# Designing a minibinder for a DUF1934 domain-containing protein

The target is a DUF1934 domain-containing protein from Bacillales.

Target sequence: MSEESIPVHVSMQTQVEQAGEQKRIAVSGYGEVVQKTESTYVTFTEELEDIGDVKTIIKIQSGGLTVLRNGAVSMRQVYTKGEETEGSYETPYAKFQTLAKTEDVKVQWYENSDLLGKLTFVYDLELQGQLAGHYEVEIKIKEEKQ

Starting binder, the first reference: MSSSGDLEVEVEVEVERDPEEGLAYVYFEVEARKNGEVFPFNFKIIVDEEDLEEFLKLVENPGFLKALYYLFYYPFR

Co-folded model of the target and the binder:
Amino acid sequence: MSEESIPVHVSMQTQVEQAGEQKRIAVSGYGEVVQKTESTYVTFTEELEDIGDVKTIIKIQSGGLTVLRNGAVSMRQVYTKGEETEGSYETPYAKFQTLAKTEDVKVQWYENSDLLGKLTFVYDLELQGQLAGHYEVEIKIKEEKQ
Amino acid sequence: MSSSGDLEVEVEVEVERDPEEGLAYVYFEVEARKNGEVFPFNFKIIVDEEDLEEFLKLVENPGFLKALYYLFYYPFR
């Protein structure tokens, strides 16, 4: 049985190691959460500066998560702890094959709190068989009470 | 609302040809700049030699390089 959507604020922090550099990326936005029996869906829209809008859906299940992005770029990537999973990244100019080597996925849900959940995942990403970087992502999902 | 962004990209390209295999290895180093901060990335693409000239036009396209910036630094939000 479907649950009703909950308006949320999503904040994401990513530690990126790439090309000998370490960067911290922080972004946030508004979206919706739908909690179902076996899965939870987080949906939000964001503007990628200079290339356009993207709608992102994060499907959270036991053992992992799937990210689907549509719009100015298109992406599908599964992240499963301890596994290597194939994905794709498509731009108006070219489509790339990706491989996520996921070290860890943690999902925490809270009751009676404005902080509905927290996701953390750690992975290496390959693009066309070449290491693109190492990523440590934290996503906080807070109920929007307005 | 502003229509221009703060993301700028610059690229350096090197090509290694392998005529025995009919392949070219294209190495590009990109410096993306956003709000005064530099986000470097580099990438290798292997193409058939007959496709090299068309591919090189693509890597000079700032829109393509910006989309790659988002892959390398925002592969997941």
């Amino acid at each position: 049985m479907s649950e009703e959507s909950i308006p949320v604020h999503v904040s994401m922090q990513t530690q990126v190691e790439q090309a000998g550099e370490q960067k911290r990326i922080a972004v946030s936005g508004y979206g919706e959460v739908v909690q179902k029996t076996e899965s939870t869906y987080v949906t939000f829209t964001e503007e990628l500066e200079d290339i356009g809008d993207v709608k992102t859906i994060i499907k959270i299940q036991s053992g992992g998560l799937t990210v689907l992005r549509n719009g100015a770029v298109s992406m599908r990537q599964v992240y499963t702890k301890g596994e290597e999973t194939e994905g794709s990244y498509e731009t108006p100019y070219a489509k790339f094959q990706t491989l996520a080597k996921t070290e860890d996925v943690k999902v925490q849900w809270y009751e009676n709190s404005d902080l509905l959940g927290k996701l953390t995942f750690v992975y290496d990403l390959e693009l066309q068989g070449q290491l693109a970087g190492h990523y440590e992502v934290e996503i906080k999902i807070k109920e929007e009470k307005q | 609302m502003s229509s221009s962004g703060d993301l700028e990209v610059e690229v350096e390209v090197e090509v290694e040809r392998d005529p025995e295999e009919g392949l070219a290895y294209v190495y590009f180093e990109v410096e993306a700049r956003k709000n005064g901060e530099v986000f470097p990335f580099n990438f290798k693409i292997i193409v058939d030699e007959e496709d090299l000239e068309e591919f090189l036009k693509l890597v000079e396209n700032p829109g393509f390089l910006k989309a790659l910036y988002y892959l390398f630094y925002y592969p997941f939000r």

Every structure and every effect on binding described here comes from computation, not from a laboratory test.

## Design 1: F39V and R77S

Take the starting binder as the reference. F39V shortens a side chain on strand 3, and R77S replaces the last residue of the chain. Is this design better, worse, or the same as the reference for binding the target?

Result: Worse, by prediction. In the reference, the binder's Phe39 packs on target Lys23, while Arg77 packs on target Arg69 despite their matching charges. The edited design gives no dependable pose, so its new contacts can't be read. One inference is that valine offers less surface than phenylalanine for covering Lys23, but the edits are not separated. The reference stays as it was.

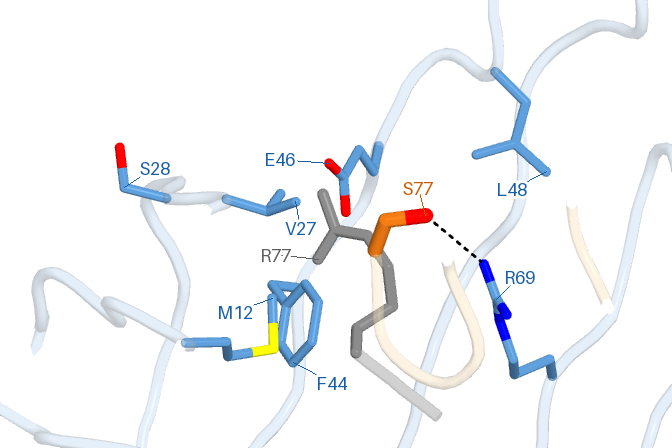
Close-up of R77S, with the old side chain in gray, the new one in orange, and target residues including Met12, Phe44, Glu46 and Arg69 in blue. In every panel, a dashed line is a polar contact in that particular model; the text goes by what most predictions agree on, which may be fewer bonds.

## Design 2: G5N and V38K

G5N changes a loop residue near the start of the binder, and V38K puts a positive charge on strand 3. Rate the pair as positive, negative, or null for affinity.

Result: Null, most likely, according to the model. Residue 5 sits at the fringe of target Glu49 before and after the edit. At position 38, the backbone hydrogen bond to target Lys23 survives. Because that bond comes from the binder's backbone, a new side chain probably matters little to it. The reference is unchanged.

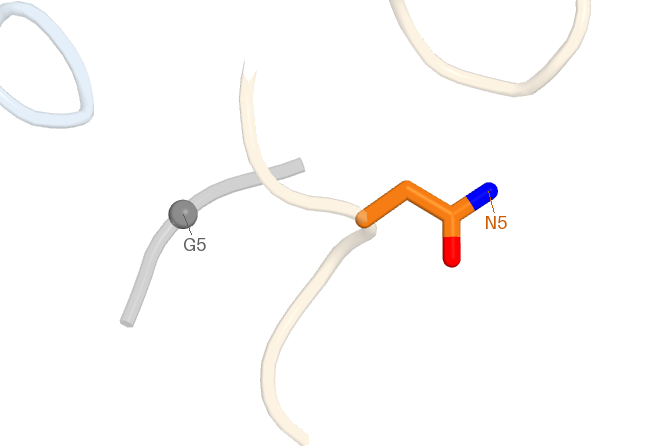
Close-up of G5N, with the old binder laid onto the new pose and no target residue close enough to be drawn.

## Design 3: N61Q and Y70L

N61Q lengthens a loop side chain, and Y70L replaces an aromatic residue on helix 2. Should this design be prioritized when choosing which binders to make?

Result: No, deprioritize it; binding is predicted to fall. Tyr70 of the reference packs on target Leu48 and Ile51, and its side chain hydrogen-bonds to the backbone of Glu49. Leu70 keeps only the packing on Ile51. Meanwhile, residue 61 goes from packing on target Tyr93 to a marginal contact. A likely contributor is that leucine has no polar group to replace tyrosine's hydrogen bond, though N61Q may share the blame. The reference stays.

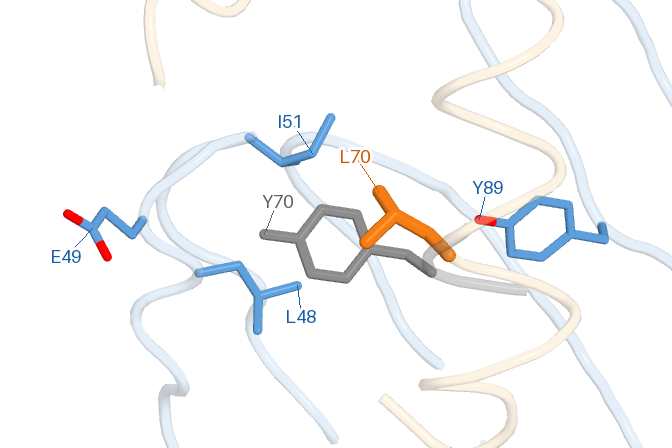
Close-up of Y70L, with target residues Leu48, Glu49, Ile51 and Tyr89.

## Design 4: A67Y and R77Q

A67Y puts a large aromatic side chain on helix 2, and R77Q swaps the charged C-terminal residue for a neutral polar one. Does this design impair binding to the target?

Result: No, it is predicted to improve binding. Ala67 packs only on target Thr91. Tyr67 reaches Ile51, Val73, Thr91, Pro92 and Tyr93, and the backbone hydrogen bond to Tyr89 is kept. Arg77 sits against the like-charged Arg69, whereas Gln77 packs on Leu125 and Tyr135 and hydrogen-bonds with Tyr79 and Tyr123. The gain may reflect both the larger surface at 67 and the lost charge clash at 77; the pair doesn't show which matters more. Both edits are carried into the new reference.

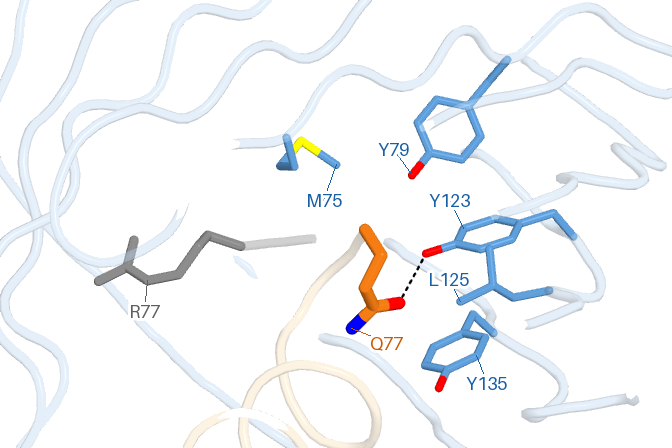
Close-up of R77Q, with the old binder laid onto the new pose and target residues Met75, Tyr79, Tyr123, Leu125 and Tyr135.

## Design 5: F72K and Q77D

F72K places a positive charge on helix 2, and Q77D places a negative one at the C-terminus. Is this design better, worse, or the same as the reference?

Result: Far worse, by prediction. Phe72 packs on target Gln18, Leu127 and Ala132. Lys72 finds hydrogen bonds to Gln18 and to the backbone of Ala132, but loses Leu127. Asp77 gives up the hydrogen bonds to Tyr79 and Tyr123 and packs only on Met75. The likely problem is charge placed against a largely nonpolar or aromatic surface, at one or both positions. The reference stays.

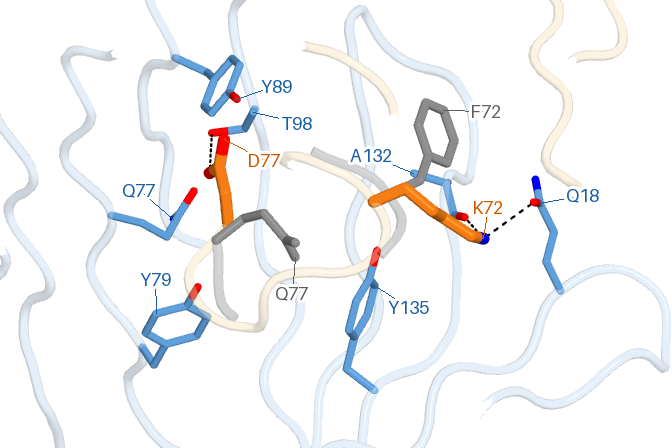
Close-up of F72K and Q77D, with target residues including Gln18, Tyr79, Tyr89, Ala132 and Tyr135.

## Design 6: L71F and F76P

L71F enlarges a helix 2 side chain and makes it aromatic, while F76P trades an aromatic residue for a compact one in the C-terminal loop. Rate the pair as positive, negative, or null for affinity.

Result: Positive, most likely, in the model's ranking. Leu71 packs on target Tyr89 and Leu127. Phe71 keeps both, adds Thr98 and Leu125, and gains a backbone hydrogen bond to Tyr89. Pro76 covers less than Phe76 did, keeping Val67 and Phe121 but losing Met12, Thr56, Val137 and Ile139; its backbone now bonds to Arg69. The wider aromatic contact at 71 plausibly helps, but the pair can't assign credit. Both edits enter the reference.

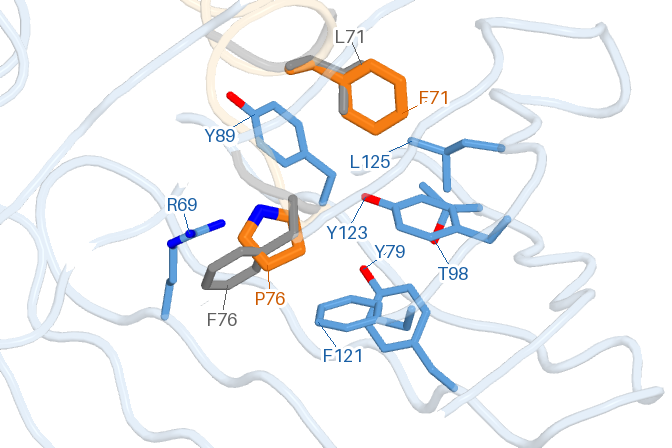
Close-up of L71F and F76P, with target residues including Arg69, Tyr89, Thr98, Phe121 and Leu125.

## Design 7: L58I and P75F

L58I is a subtle reshaping on helix 1, and P75F puts a bulky aromatic residue in the C-terminal loop. Should this design be prioritized?

Result: No, deprioritize it; binding is predicted to fall. Residue 58 packs on target Tyr93 either way. Pro75 rests on Thr14 and Tyr135, while Phe75 shifts to Leu48, Arg69, Val73, Met75 and Tyr89. That is more contact, not less, so the local picture doesn't explain the drop. Phe71 does lose its backbone hydrogen bond to Tyr89, which may hint that the larger residue disturbs its surroundings. The reference stays.

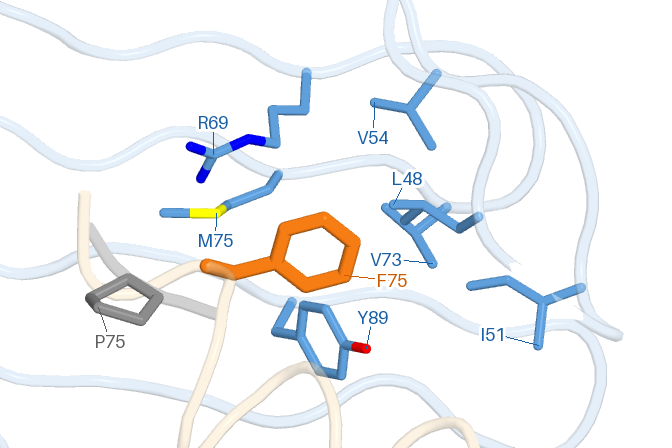
Close-up of P75F, with target residues including Leu48, Arg69, Val73, Met75 and Tyr89.

## Design 8: D6E and Y73R

D6E lengthens an acidic loop side chain, and Y73R replaces an aromatic residue on helix 2 with a positive one. Does this design impair binding?

Result: No; binding is predicted to stay about the same. Asp6 lies near the like-charged target Glu49, and Glu6 has no steady contact. Tyr73 packs on Val16 and Lys23, whereas Arg73 only grazes Ile25, Ala26 and Val27. Elsewhere, Lys34 gains a salt bridge to Asp50 as Glu37 loses its own to Lys23. The contacts don't show why the losses cost nothing overall. The reference is unchanged.

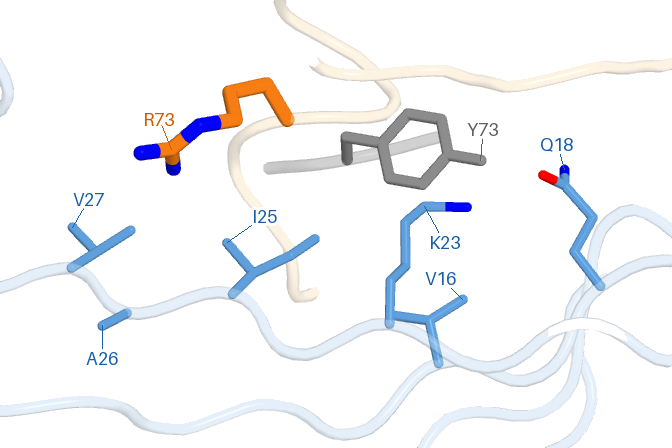
Close-up of Y73R, with target residues including Val16, Lys23, Ile25 and Val27.

## Design 9: Y70F and Y74E

Y70F removes only a hydroxyl group from helix 2, and Y74E exchanges an aromatic loop residue for an acidic one. Is this design better, worse, or the same as the reference?

Result: Worse, by prediction. Phe70 still packs on target Leu48 and Ile51, but the side-chain hydrogen bond to the backbone of Glu49 is gone. Tyr74 packs on Val27, Glu46, Leu48 and Arg69 and hydrogen-bonds to Glu46; Glu74 retains only a backbone hydrogen bond to Arg69. Glutamate probably suits this spot poorly because it lacks an aromatic surface and shares Glu46's charge. How much each edit costs is unresolved, and the reference stays.

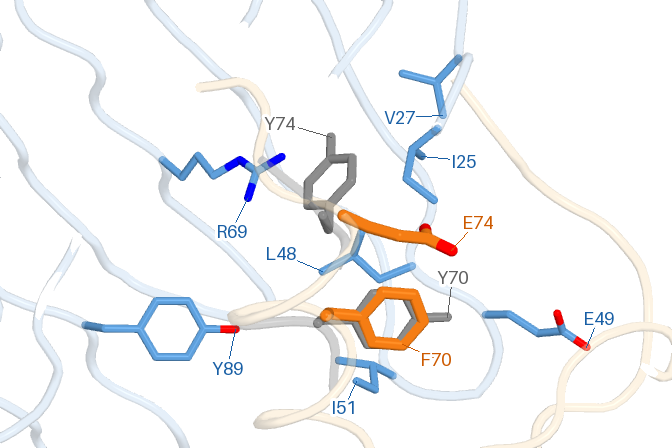
Close-up of Y70F and Y74E, with target residues including Val27, Leu48, Glu49, Ile51 and Arg69.

## Design 10: P40V and F71E

P40V alters strand 3, and F71E puts a negative charge on helix 2. Rate the pair as positive, negative, or null for affinity.

Result: Negative, most likely, and by a large margin in the predictions. Pro40 packs on target Glu21, and Phe71 on Tyr89, Thr98, Leu125 and Leu127. No reliable pose emerges for the edited design, so the replacement contacts are unknown. A charged side chain is a poor match for the mostly nonpolar surroundings of residue 71, which is a plausible main cause, though P40V isn't cleared. The reference stays.

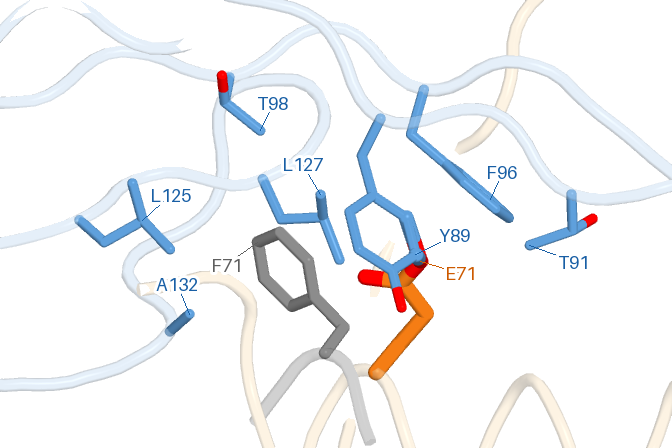
Close-up of F71E, with target residues including Tyr89, Phe96, Thr98, Leu125 and Leu127.

## Design 11: S4Y and P76W

S4Y enlarges a loop residue near the binder's start, and P76W places a very large aromatic residue near its end. Should this design be prioritized?

Result: No, deprioritize it; binding is predicted to fall. Residue 4 remains marginal, near target Asp50. Pro76 packs on Val67 and Phe121 and makes a backbone hydrogen bond to Arg69. Trp76 loses those and packs on Met12, Phe44 and Arg69 instead, while neighboring Tyr74 loses its contacts with Glu46. Tryptophan may simply be too large for the space proline fills. The reference stays.

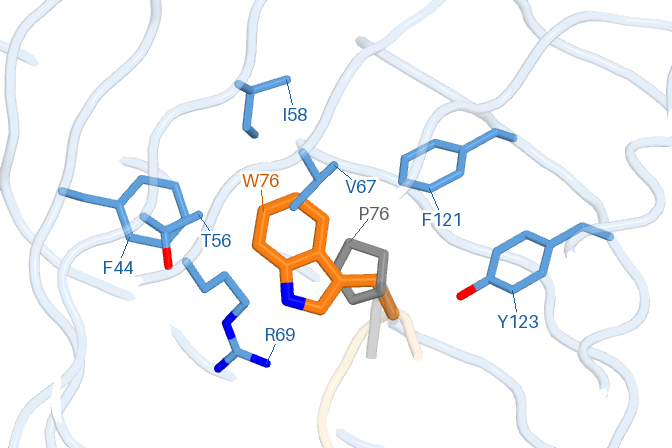
Close-up of P76W, with target residues including Phe44, Val67, Arg69, Phe121 and Tyr123.

## Design 12: G5Y and Y73I

G5Y adds a large side chain to the early loop, and Y73I replaces an aromatic residue on helix 2 with a smaller aliphatic one. Does this design impair binding?

Result: Yes, binding is predicted to be impaired. Residue 5 stays at the edge of target Glu49 and Asp50. Tyr73 packs on Val16 and Lys23; Ile73 packs on Ile25 alone. Lost contact at 73 can't be the whole explanation, since Y73R also gave up that packing without a predicted penalty. The contacts leave the cause open, and the reference stays.

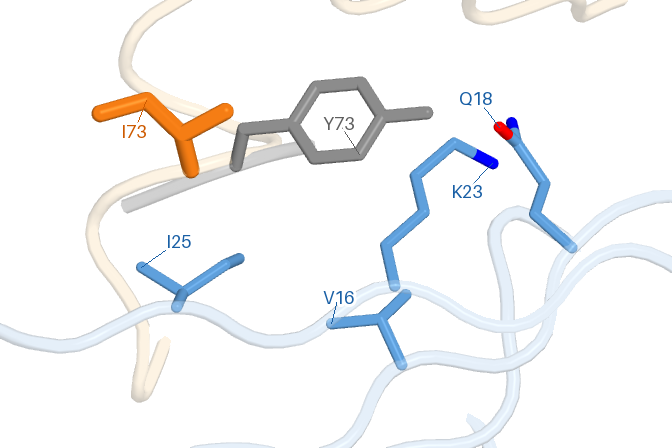
Close-up of Y73I, with target residues Val16, Gln18, Lys23 and Ile25.

## Design 13: N42D and Y70E

N42D introduces a negative charge on strand 3, and Y70E introduces another on helix 2. Is this design better, worse, or the same as the reference?

Result: Worse, by prediction. Residue 42 keeps its backbone hydrogen bond to target Gln18. At 70, the packing on Leu48 and the hydrogen bond to the backbone of Glu49 vanish; Glu70 packs on Ile51 and lies close to Asp50. Like charges there are a reasonable suspect, although N42D came along too. The reference stays.

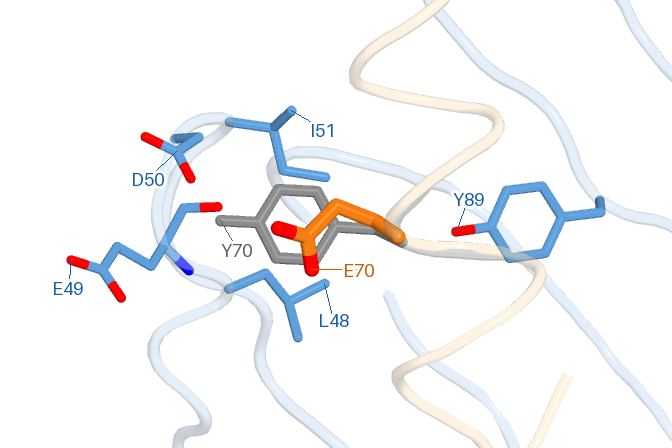
Close-up of Y70E, with target residues Leu48, Glu49, Asp50, Ile51 and Tyr89.

## Design 14: N42R and P75H

N42R puts a long positive side chain on strand 3, and P75H puts a polar ring in the C-terminal loop. Rate the pair as positive, negative, or null for affinity.

Result: Null, most likely, in the model's estimate. Arg42 keeps the backbone hydrogen bond to target Gln18, and its side chain adds packing on Ala19 and a hydrogen bond to that residue's backbone. His75 gives up packing on Thr14 and Tyr135 for a hydrogen bond to Tyr123. Gains at one position may offset losses at the other, but that is only an inference. The reference is unchanged.

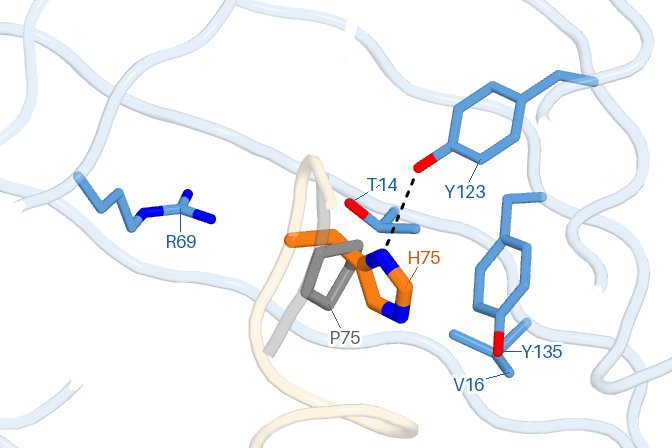
Close-up of P75H, with target residues Thr14, Val16, Arg69, Tyr123 and Tyr135.

## Design 15: S4D and L58P

S4D adds a negative charge to the early loop, and L58P places proline on helix 1. Should this design be prioritized?

Result: No, deprioritize it; binding is predicted to fall. Residue 58 packs on target Tyr93 with either side chain, and residue 4 touches the target only marginally. The listed contacts therefore explain little. Another negative charge near Asp50 is one possible contributor. The reference stays.

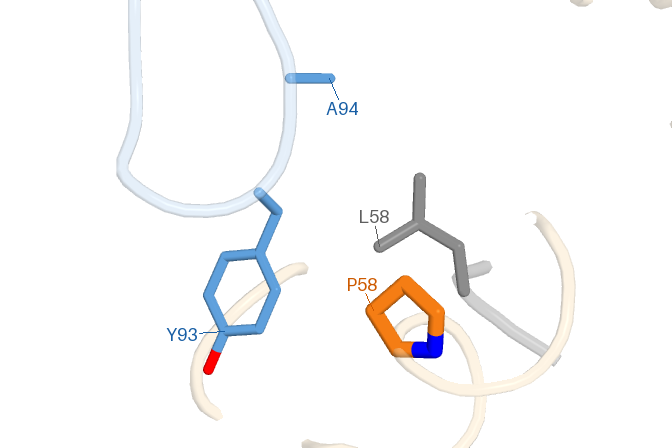
Close-up of L58P, with target residues Tyr93 and Ala94.

## Design 16: N42R and G63E

N42R returns on strand 3, now beside G63E, which adds an acidic side chain to helix 2. Does this design impair binding?

Result: No, it is predicted to improve binding. Arg42 again packs on target Ala19 and hydrogen-bonds to its backbone, while residue 63 stays marginal to Tyr93. Lys34 also gains a salt bridge with Glu49, as Lys66 loses one with Asp50. Arginine's longer reach probably helps at 42, yet N42R brought no net gain beside P75H, so G63E may contribute as well. Both edits join the reference.

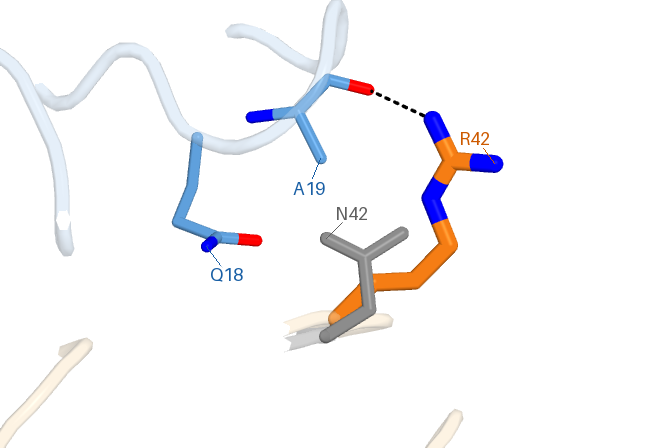
Close-up of N42R, with target residues Gln18 and Ala19.

## Design 17: R42D and Q77H

R42D reverses the charge on strand 3, and Q77H puts a polar ring at the C-terminus. Is this design better, worse, or the same as the reference?

Result: Worse, by prediction. Asp42 keeps the backbone hydrogen bond to target Gln18 but loses both contacts with Ala19. His77 gains packing on Tyr123, Leu125 and Tyr135, so its local contacts look no poorer. Aspartate's shorter side chain may account for part of the drop, although backbone hydrogen bonds from Tyr67 and Phe71 to Tyr89 disappear too. The reference stays.

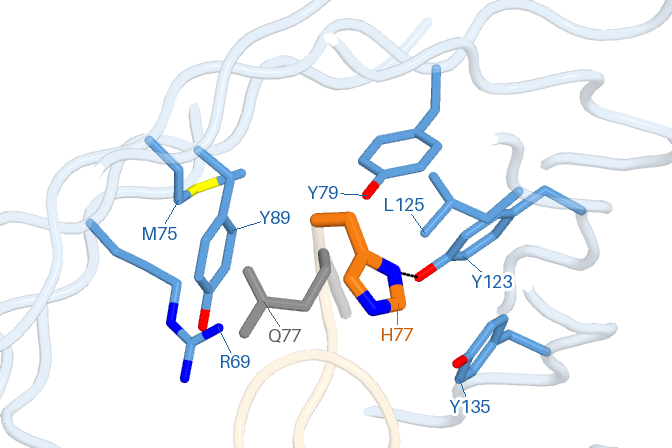
Close-up of Q77H, with target residues including Tyr79, Tyr89, Tyr123, Leu125 and Tyr135.

## The final design

The best design overall is the one from Design 16. It carries A67Y, R77Q, L71F, F76P, N42R and G63E, and is predicted to bind far better than the starting binder.

Final sequence: MSSSGDLEVEVEVEVERDPEEGLAYVYFEVEARKNGEVFPFRFKIIVDEEDLEEFLKLVENPEFLKYLYYFFYYPPQ

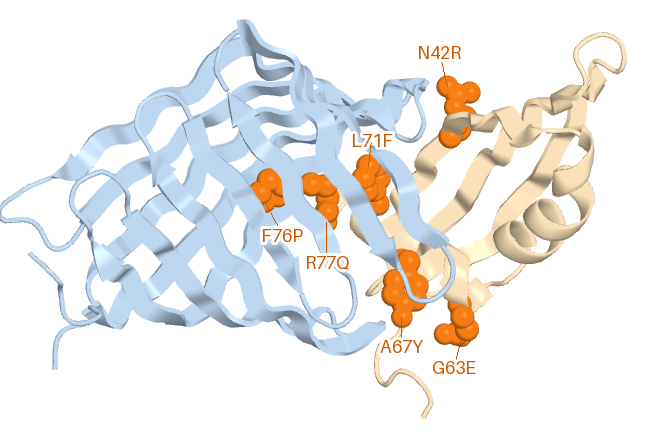
The whole final complex, with the target in pale blue, the binder in pale orange, and the side chains that differ from the start as orange spheres.

## What this target wants from a binder

The predictions favor a broad aromatic face on helix 2. Tyr67 spreads over Ile51, Val73 and the Thr91–Tyr93 stretch, Phe71 covers Tyr89, Thr98, Leu125 and Leu127, and Phe72 covers Gln18, Leu127 and Ala132. Charge at 71 or 72 appeared only in designs predicted to be far worse.

Position 70 seems to want tyrosine, which combines packing with a side-chain hydrogen bond. Leucine, phenylalanine and glutamate there all came in worse designs, though always with a second edit. Tyr74 likewise pairs packing with a hydrogen bond to Glu46. Position 73 is less clear, as arginine was tolerated but isoleucine came with a loss.

In the C-terminal loop, compact prolines at 75 and 76 and a neutral glutamine at 77 are favored. Bulky aromatics at 75 or 76 and aspartate at 77 are best avoided, with the caution that none was tested alone.

On strand 3, a long positive side chain at 42 can reach Ala19, and Glu37 can pair with Lys23. Near the acidic Glu49 and Asp50, a positive residue such as Lys34 fits, while added negative charge is a risk. Most edits came in pairs, so these preferences are best treated as hypotheses to test one at a time.